Scientist: The target is a WYL domain-containing protein from Geomicrobium, with this sequence: MQTILENSCVKRQKLCMIYKSESGNFTKRVVLIQTYDDRLINAWCFKSQAYRRFLRKNILAIEPVNTYG

The starting antibody Fv, numbered sequentially along each chain, is: VH: EVQLVESGGGLVQPGGSLRLSCAASGFTSSNINAHWVRQAPGQGLEWVAYIDTDVDVTSYADSVKGRFTISADTSKNTAYLQMNSLRAEDTAVYYCARDKLDGDGESSLGRLDYWGQGTLVTVSS VL: DIQMTQSPSSLSASVGDRVTITCRASQSINSVFAWYQQKPGKAPKLLIYSATYLQSGVPSRFSGSRSGTDFTLTISSLQPEDFATYYCQQLYLRKGIYTFGQGTKVEIK

Folding the sequences together gives this model.
């Protein structure tokens, strides 16, 4: 996860994230990481066109968006 | 429709305490992402405090840190500001505000779309 | 360390004028910016979020732009209902600190 977050933050790599909210809802989001630490991520969410704060522990899956094509 | 209603303002002596409430209705999320913003008479806006119950974060302006405590009761969809050791410079209209909800019902940062009408706090001998 | 300067503090303009208000931040990395309008006795109203995005229901004569650490609100053709005080707002994402500019009062000439 650390390398994926760093690449998004530094190299502007889009990520696809599966996130469990505190309300128990599962969401799939395309994001760009703006800042992060060991607990929290601040990222731009493309669907909502806004910044959001995410708990790292609630990320169920995260991977680079494949842009080849 | 979303509504925010502040209450608990009033006249208090220096060194006193007040507790402000911000009751919300029309939100679909149980999480609270709430702000207090104040405006002294004839002055500009000053951010005071922020709470996000989804990520369990609070933050405070330096001018109120150690004296004010923001909290929330998610079962009542209500945020609170406990103000202790009040000073004359704390005299202001106190607004509560909340970030815009996205399509998933979660708050968007830095997008204070919902505001109450304010409650006046006067700190005077 | 987080500093933001809004200018001008006031201006006089006529209906139809192009009006520009600027906020300068001490840094723009890891920050989010918004613009608010406030009329006397009323709560602020969001106009522009994330520096350049127009809030739903806000007239298209309002626009936001960014050049480095300079953030600008523009009213392309001032209307009678636009005489108000305008505030920029910065969120420093790393520390979760919000800061408002000092305000710009737009008055009728």
């Amino acid at each position: 996860m650390q390398t994926i977050l760093e690449n998004s933050c530094v190299k502007r790599q889009k990520l696809c994230m599966i996130y469990k909210s505190e309300s128990g809802n599962f969401t799939k989001r395309v994001v760009l990481i703006q800042t992060y630490d060991d607990r929290l991520i601040n990222a731009w969410c493309f669907k909502s066109q806004a910044y959001r704060r995410f708990l790292r522990k609630n990320i169920l899956a995260i991977e680079p968006v494949n842009t080849y094509g | 429709e979303v509504q925010l209603v502040e209450s608990g303002g009033g006249l208090v002596q220096p060194g006193g305490s007040l507790r402000l409430s911000c009751a919300a209705s029309g939100f679909t999320s149980s999480n609270i992402n709430a702000h207090w913003v104040r405006q002294a008479p004839g002055q500009g806006l000053e951010w005071v405090a922020y709470i996000d119950t989804d990520v369990d974060v609070t933050s405070y302006a330096d001018s109120v840190k150690g004296r004010f405590t923001i909290s929330a009761d998610t079962s009542k969809n209500t945020a609170y500001l406990q103000m202790n050791s009040l000073r004359a410079e704390d005299t202001a209209v106190y607004y509560c505000a909340r970030d815009k909800l996205d399509g998933d019902g979660e708050s968007s940062l830095g997008r204070l779309d919902y505001w109450g009408q304010g409650t006046l706090v006067t700190v005077s001998s | 360390d987080i500093q933001m300067t809004q200018s001008p503090s006031s201006l006089s303009a006529s209906v139809g004028d192009r009006v520009t208000i600027t906020c300068r931040a001490s840094q723009s990395i890891n920050s989010v910016f918004a613009w608010y309008q406030q009329k006397p006795g009323k709560a602020p109203k969001l106009l522009i979020y994330s520096a350049t995005y127009l809030q739903s229901g806000v007239p298209s004569r309002f626009s936001g732009s960014r050049s480095g650490t300079d953030f600008t609100l523009t009213i392309s053709s001032l209307q009678p209902e636009d005489f108000a005080t305008y505030y920029c707002q910065q969120l420093y994402l790393r520390k979760g600190i919000y800061t408002f500019g000092q305000g710009t009062k737009v008055e009728i000439k």

Colleague: All the structures and binding outcomes here come from computation, not measurement.

Scientist: VH E106 in CDR-H3 forms salt bridges with target R29 and R52, and VL L93 in CDR-L3 rests against target Q34 and N42. Does making VH E106D and VL L93S together improve or worsen binding?

Colleague: It worsens predicted binding, and the variant can't be placed reliably. Both side chains get shorter and may fall short of their partners, but either could be responsible.

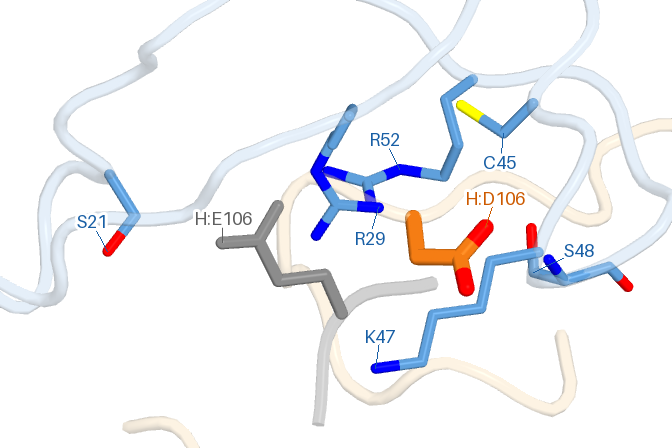
VH E106D laid onto the earlier pose near target R29 and R52, with the old side chain gray, the new one orange and the target's residues blue. Each close-up shows one of several predicted models, with close polar atoms joined by dashes; the text follows the consensus of the predictions, so the two can differ.

Scientist: VL S50 in CDR-L2 lies against target W44. Is binding impaired by VL S50L?

Colleague: Yes, it's predicted to be impaired, with no dependable pose. There may be room for only a small residue beside that tryptophan.

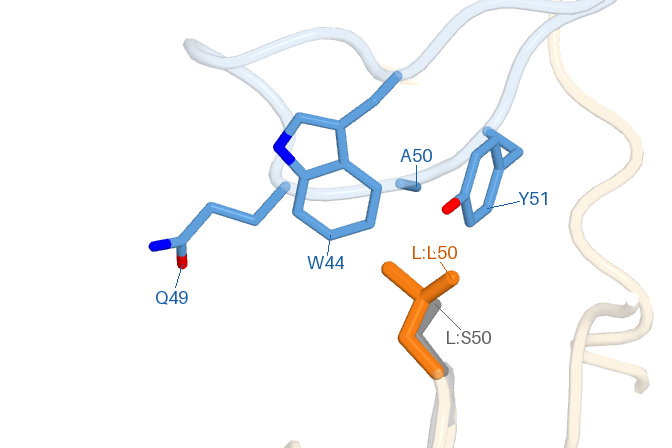
VL S50L laid onto the earlier pose near target W44 and Y51.

Scientist: VH V55 in CDR-H2 nestles against target L40, R53 and L55, and its backbone hydrogen-bonds to target R39. With VH V55N, would the complex be more or less stable?

Colleague: Less stable, by prediction, and its geometry is uncertain. A polar amide probably suits the target's leucines poorly.

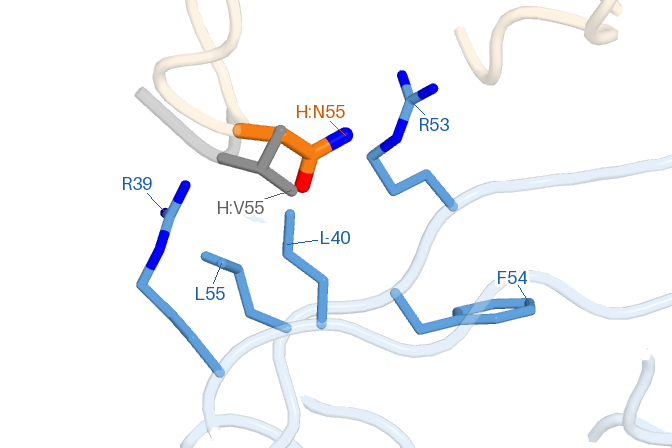
VH V55N near target R39, L40, R53 and L55.

Scientist: VH D104 pairs with target R29, and VL L93 touches target Q34 and N42. Does a variant with VH D104S and VL L93V bind more tightly or more loosely than the parent sequence?

Colleague: More loosely, the prediction says, with no trustworthy pose. Removing a charge and trimming the leucine could each cost something.

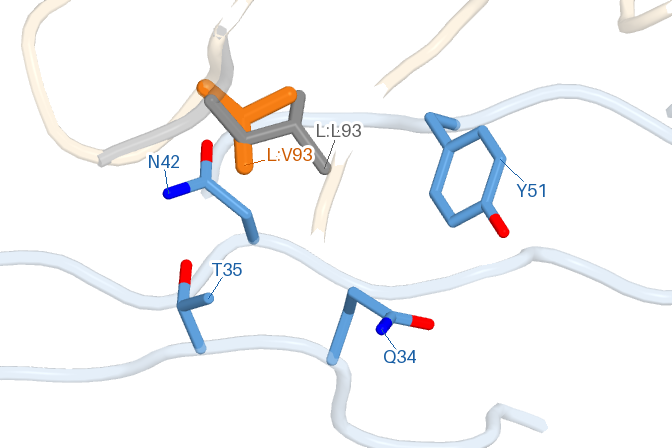
VL L93V laid onto the earlier pose near target Q34 and N42.

Scientist: VH L109 in CDR-H3 lies along the target's Y51, R52 and R53 strand, bonding backbone to backbone with Y51. What's the effect of VH L109I?

Colleague: Neutral, as modelled, so the parent sequence stays. Isoleucine keeps those contacts, while VH Y50 settles against target R53 and VL R94 against target T35. A backbone bond can plausibly survive such a swap of similar side chains.

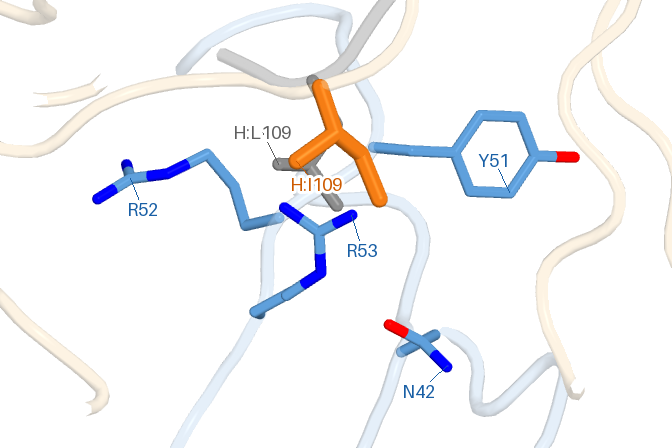
VH L109I beside target Y51, R52 and R53.

Scientist: Next door, VH S108 only grazes target A50, Y51 and R52. Does VH S108L make it bind better?

Colleague: No, predicted binding stays about the same. Leucine leans on target A50 and VL N30 gains a hydrogen bond to target Q34. VH D54 also escapes the like charge of target E22, but VH E106 loses its salt bridge to target R29, so the effects may cancel.

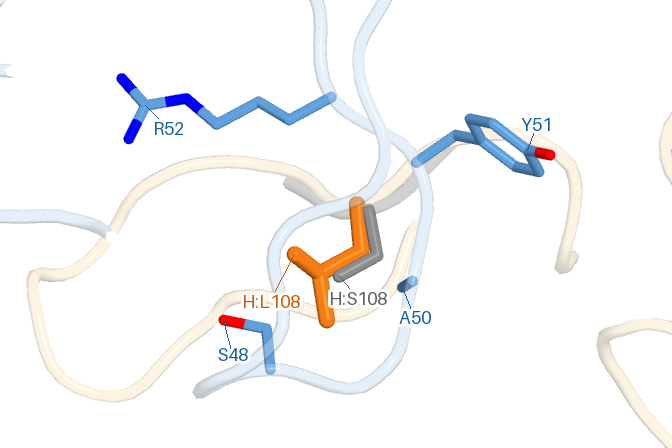
VH S108L near target A50, Y51 and R52.

Scientist: VL G96 in CDR-L3 makes only faint contact with target R53. Does VL G96I help or hurt?

Colleague: It's predicted to hurt, leaving no clear binding pose. A bulky, branched residue may crowd the site or strain the loop.

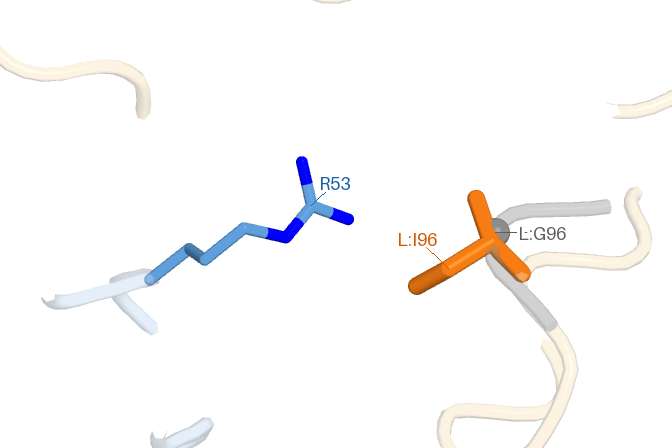
VL G96I near target R53.

Scientist: VL S50 and VL Y53 both touch target W44, and the tyrosine also reaches target Q49. Is binding impaired by VL S50F with VL Y53H?

Colleague: Yes, in the prediction, and the pose is unresolved. That fits limited space at VL position 50, though the histidine may contribute too.

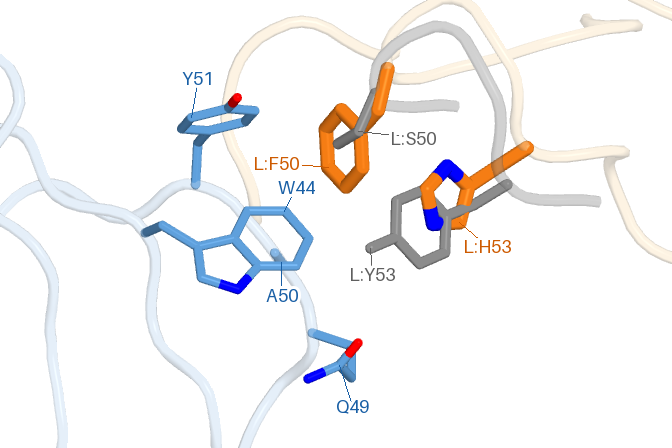
VL S50F and VL Y53H near target W44, Q49 and Y51.

Scientist: Back to VH S108, at the fringe of target A50, Y51 and R52. Would VH S108E make the complex more or less stable?

Colleague: More stable, as computed, so this becomes the parent sequence. Like leucine, glutamate contacts target A50, with the same VL N30 bond gained and VH D54 repulsion relieved. VH Y50 loses its hydrogen bond to target R53, but VH E106 keeps target R29. Negative charge may suit this arginine-rich face, although the new glutamate forms no salt bridge itself.

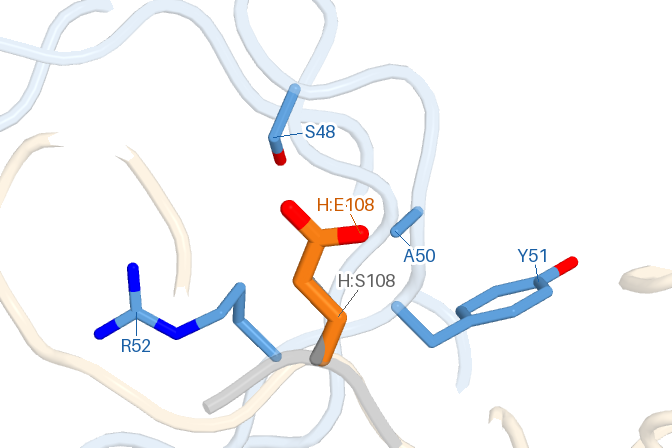
VH S108E near target S48, A50 and R52.

Scientist: VH S107 hydrogen-bonds to target R52 through its backbone. Does the VH S107A variant bind more tightly or more loosely?

Colleague: It's expected to bind more tightly, and the change is kept. The backbone bond persists, and VH D104 gains a salt bridge to target K47. The hydroxyl seems dispensable, and removing it may help the loop settle.

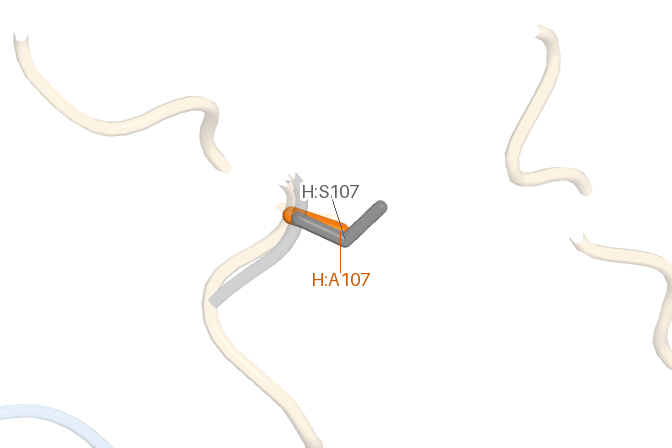
VH S107A, with no target residue close enough to be drawn.

Scientist: VH D54 now hydrogen-bonds to the backbone of target E22, and VL N30 bonds to target Q34 and touches T35. VH L101 and VH G103 have no lasting contacts. What's the effect of combining VH D54Y, VH L101E, VH G103D and VL N30D?

Colleague: Positive, by prediction, and all four carry forward. The tyrosine bonds to the target's backbone from K20 to E22 and to its helical N58, and rests against target S21, E22 and L55. VL D30 keeps the old contacts, the new VH acids find no steady partner, and VH S29 gains a bond to target E22. Broader contact or added negative charge could explain it, but no single change can be credited.

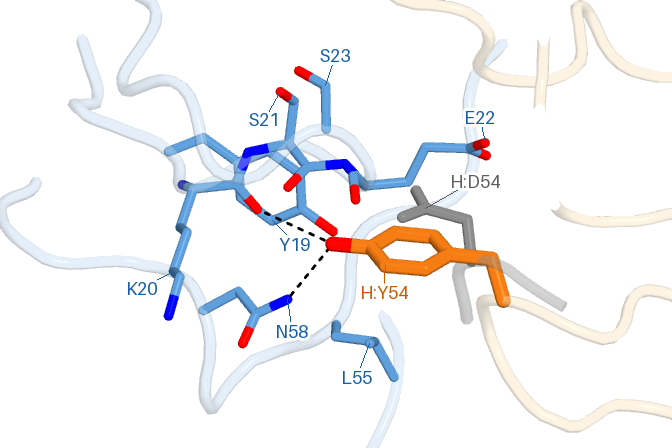
VH D54Y near target K20, S21, E22, L55 and N58.

Scientist: VL Y53 lies against target W44 and Q49, hydrogen-bonding to the latter, and VL R94 touches target T35. Do VL Y53Q and VL R94P make it bind better?

Colleague: No, it's predicted to bind worse. Proline still touches target T35, but glutamine loses hold of the target, and VH E106 comes near the like charge of target E22. Losing the ring beside the tryptophan is a plausible cause, though proline could also distort CDR-L3.

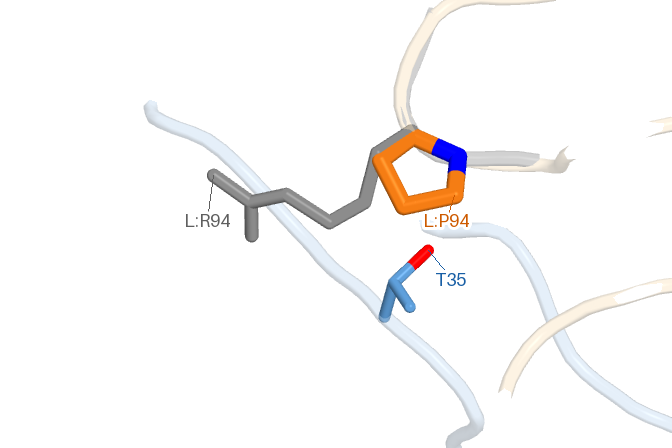
VL R94P beside target T35.

Scientist: VH N31 in CDR-H1 just brushes target E22. Does VH N31R improve or worsen binding?

Colleague: It worsens it in the model. Arginine lies against target E22 and bonds to it through its own backbone, without forming a salt bridge. VH S30 takes over the bond to that glutamate from VH S29, and VH Y54 loses target L55. That rearrangement may outweigh the new contact.

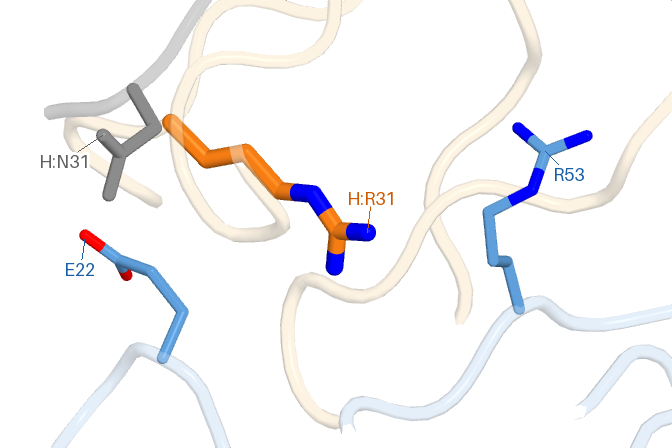
VH N31R near target E22 and R53.

Scientist: VH Y50 skims target R53, and VH Y54 bonds to target K20 through E22 and to N58. VH D102 pairs with target R29 and R52, and VL Y53 meets target W44 and Q49. Is binding impaired by VH Y50F, VH Y54L, VH D102F and VL Y53F together?

Colleague: Yes, severely, according to the prediction, and no credible pose emerges. Every change removes a polar group. I suspect the lost carboxylate facing the arginines, but this variant doesn't isolate it.

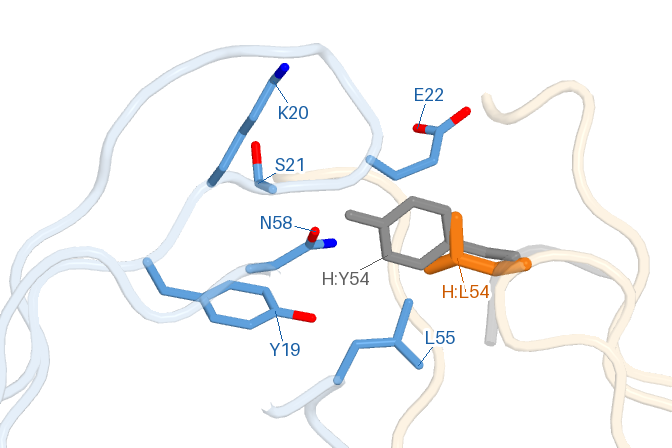
VH Y54L near target K20, S21, E22 and N58.

Scientist: VH L109 still lies along target Y51 to R53, while VL G96 now has no steady contact. With VH L109V and VL G96S, is the complex more or less stable?

Colleague: More stable, as predicted, and both join the parent sequence. Valine keeps the strand contacts and backbone bond. The serine and VH Y50 both hydrogen-bond to target R53, and VH E106 gains target Y19, while VH Y54 lets go of target K20 and S21. A small polar residue may fit where isoleucine didn't, though valine could share the credit.

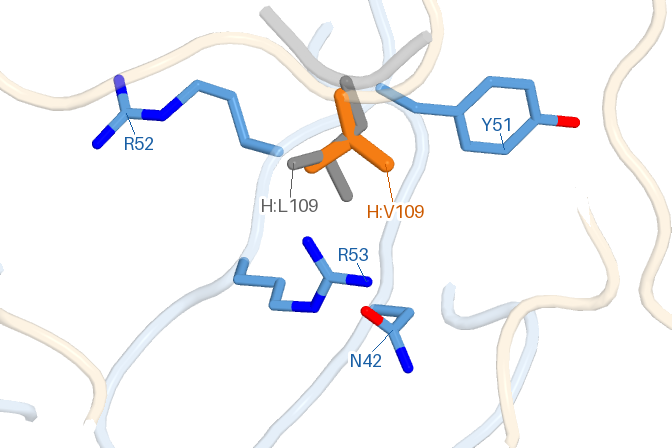
VH L109V beside target Y51, R52 and R53.

Scientist: VH Y54 now touches target E22 and L55 and bonds to N58. Does reverting it with VH Y54D give tighter or looser binding?

Colleague: Neither; it's predicted to bind about as well, so tyrosine stays. Aspartate touches only target E22, and the VH S29 and VH E106 bonds to target E22 and Y19 disappear. New hydrogen bonds from VH D104 to target N25 and from VL D30 to target Q34 may compensate. The tyrosine looks optional here.

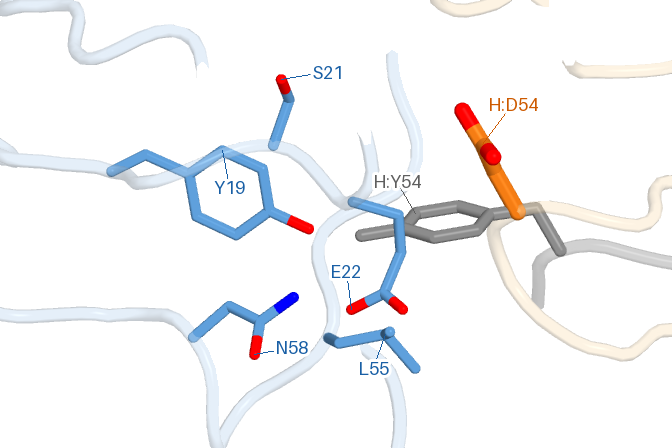
VH Y54D near target E22, L55 and N58.

Scientist: VH E106 pairs with target R52 and contacts target Y19, S21 and E22. VH V109 follows the target's Y51 strand, VL Y53 touches target W44, and VL S96 bonds to target R53. What's the effect of VH E106L, VH V109F, VL Y53R and VL S96F?

Colleague: Strongly negative, as computed. Leucine hardly reaches target Y19 and R52. VH F109 keeps the strand contacts and adds target N42, while VL R53 keeps target W44 and bonds to Q49. VL F96 presses on target L40 and R53 without serine's hydrogen bond, and VH D56 loses its backbone bond to target R39. The extra bulk apparently can't replace the lost polar contacts, though the blame can't be divided.

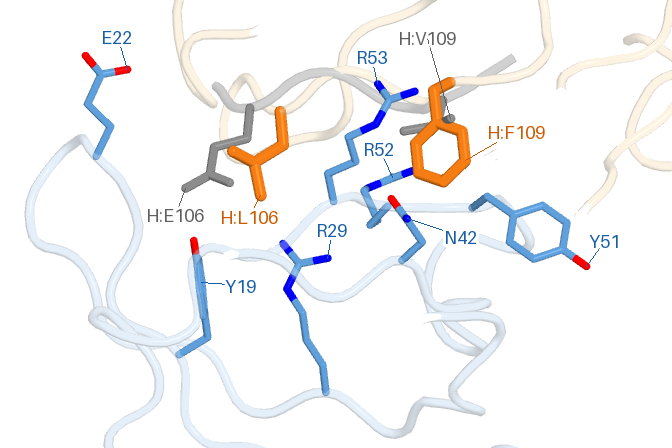
VH E106L and VH V109F near target Y19, Y51, R52 and R53.

Scientist: VH Y54 meets target E22, L55 and N58, and VH V109 runs along target Y51 to R53. VH R111 grazes target A50, and VL D30 touches target T35. Do VH Y54D, VH V109L, VH R111E and VL D30N make it bind better?

Colleague: No, predicted binding is far worse. The pose shifts, aspartate largely disengages, and VH D103 loses a salt bridge to target R29. The other three positions keep their contacts, which explains little. Only VH R111E is new to these designs, so it may disturb CDR-H3, but the combination could be responsible.

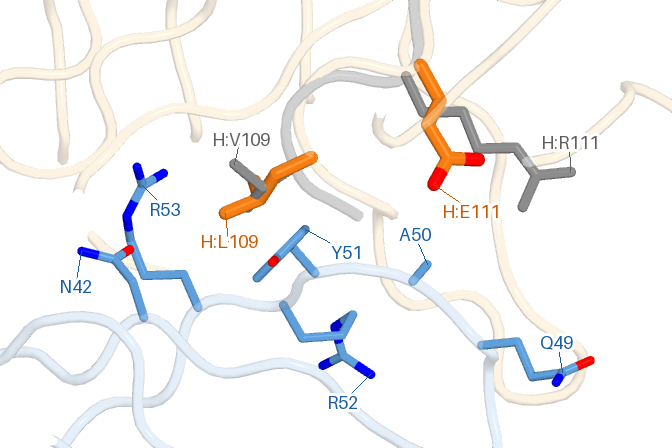
VH V109L and VH R111E near target A50, Y51, R52 and R53.

Scientist: Which design comes out best overall?

Colleague: The one carrying VH D54Y, L101E, G103D, S107A, S108E and L109V, with VL N30D and G96S. Its modelled interface is confident, and it's predicted to bind far better than the starting design: VH: EVQLVESGGGLVQPGGSLRLSCAASGFTSSNINAHWVRQAPGQGLEWVAYIDTYVDVTSYADSVKGRFTISADTSKNTAYLQMNSLRAEDTAVYYCARDKEDDDGEAEVGRLDYWGQGTLVTVSS VL: DIQMTQSPSSLSASVGDRVTITCRASQSIDSVFAWYQQKPGKAPKLLIYSATYLQSGVPSRFSGSRSGTDFTLTISSLQPEDFATYYCQQLYLRKSIYTFGQGTKVEIK

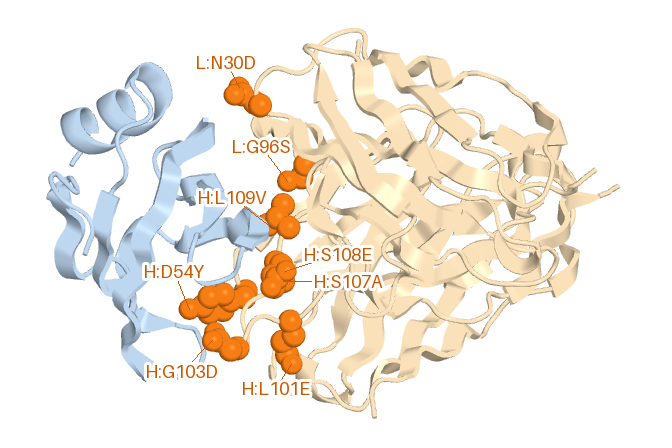
The final complex, with the target pale blue, the binder pale orange and side chains that differ from the start as orange spheres.

Scientist: So what does this target want from a binder?

Colleague: The predictions favor an acidic CDR-H3 facing target R29, K47 and R52. VH D102, D103, D104 and E106 supply the salt bridges, with glutamate preferred at VH 108 and alanine at VH 107. They also favor an aliphatic residue at VH 109, pairing its backbone with target Y51, and hydrophobic VH V55 against target L40 and L55. VH 54 accepts tyrosine or aspartate.

In VL, they favor small S50 and aromatic Y53 beside target W44, L93 against target Q34 and N42, and small, polar S96 at target R53.

They argue against bulk at VL 50 or 96, asparagine at VH 55 and arginine at VH 31. Shortening or removing the CDR-H3 acids, replacing VL Y53 or L93, and reversing the charge of VH R111 also look risky, though that evidence comes only from combined changes.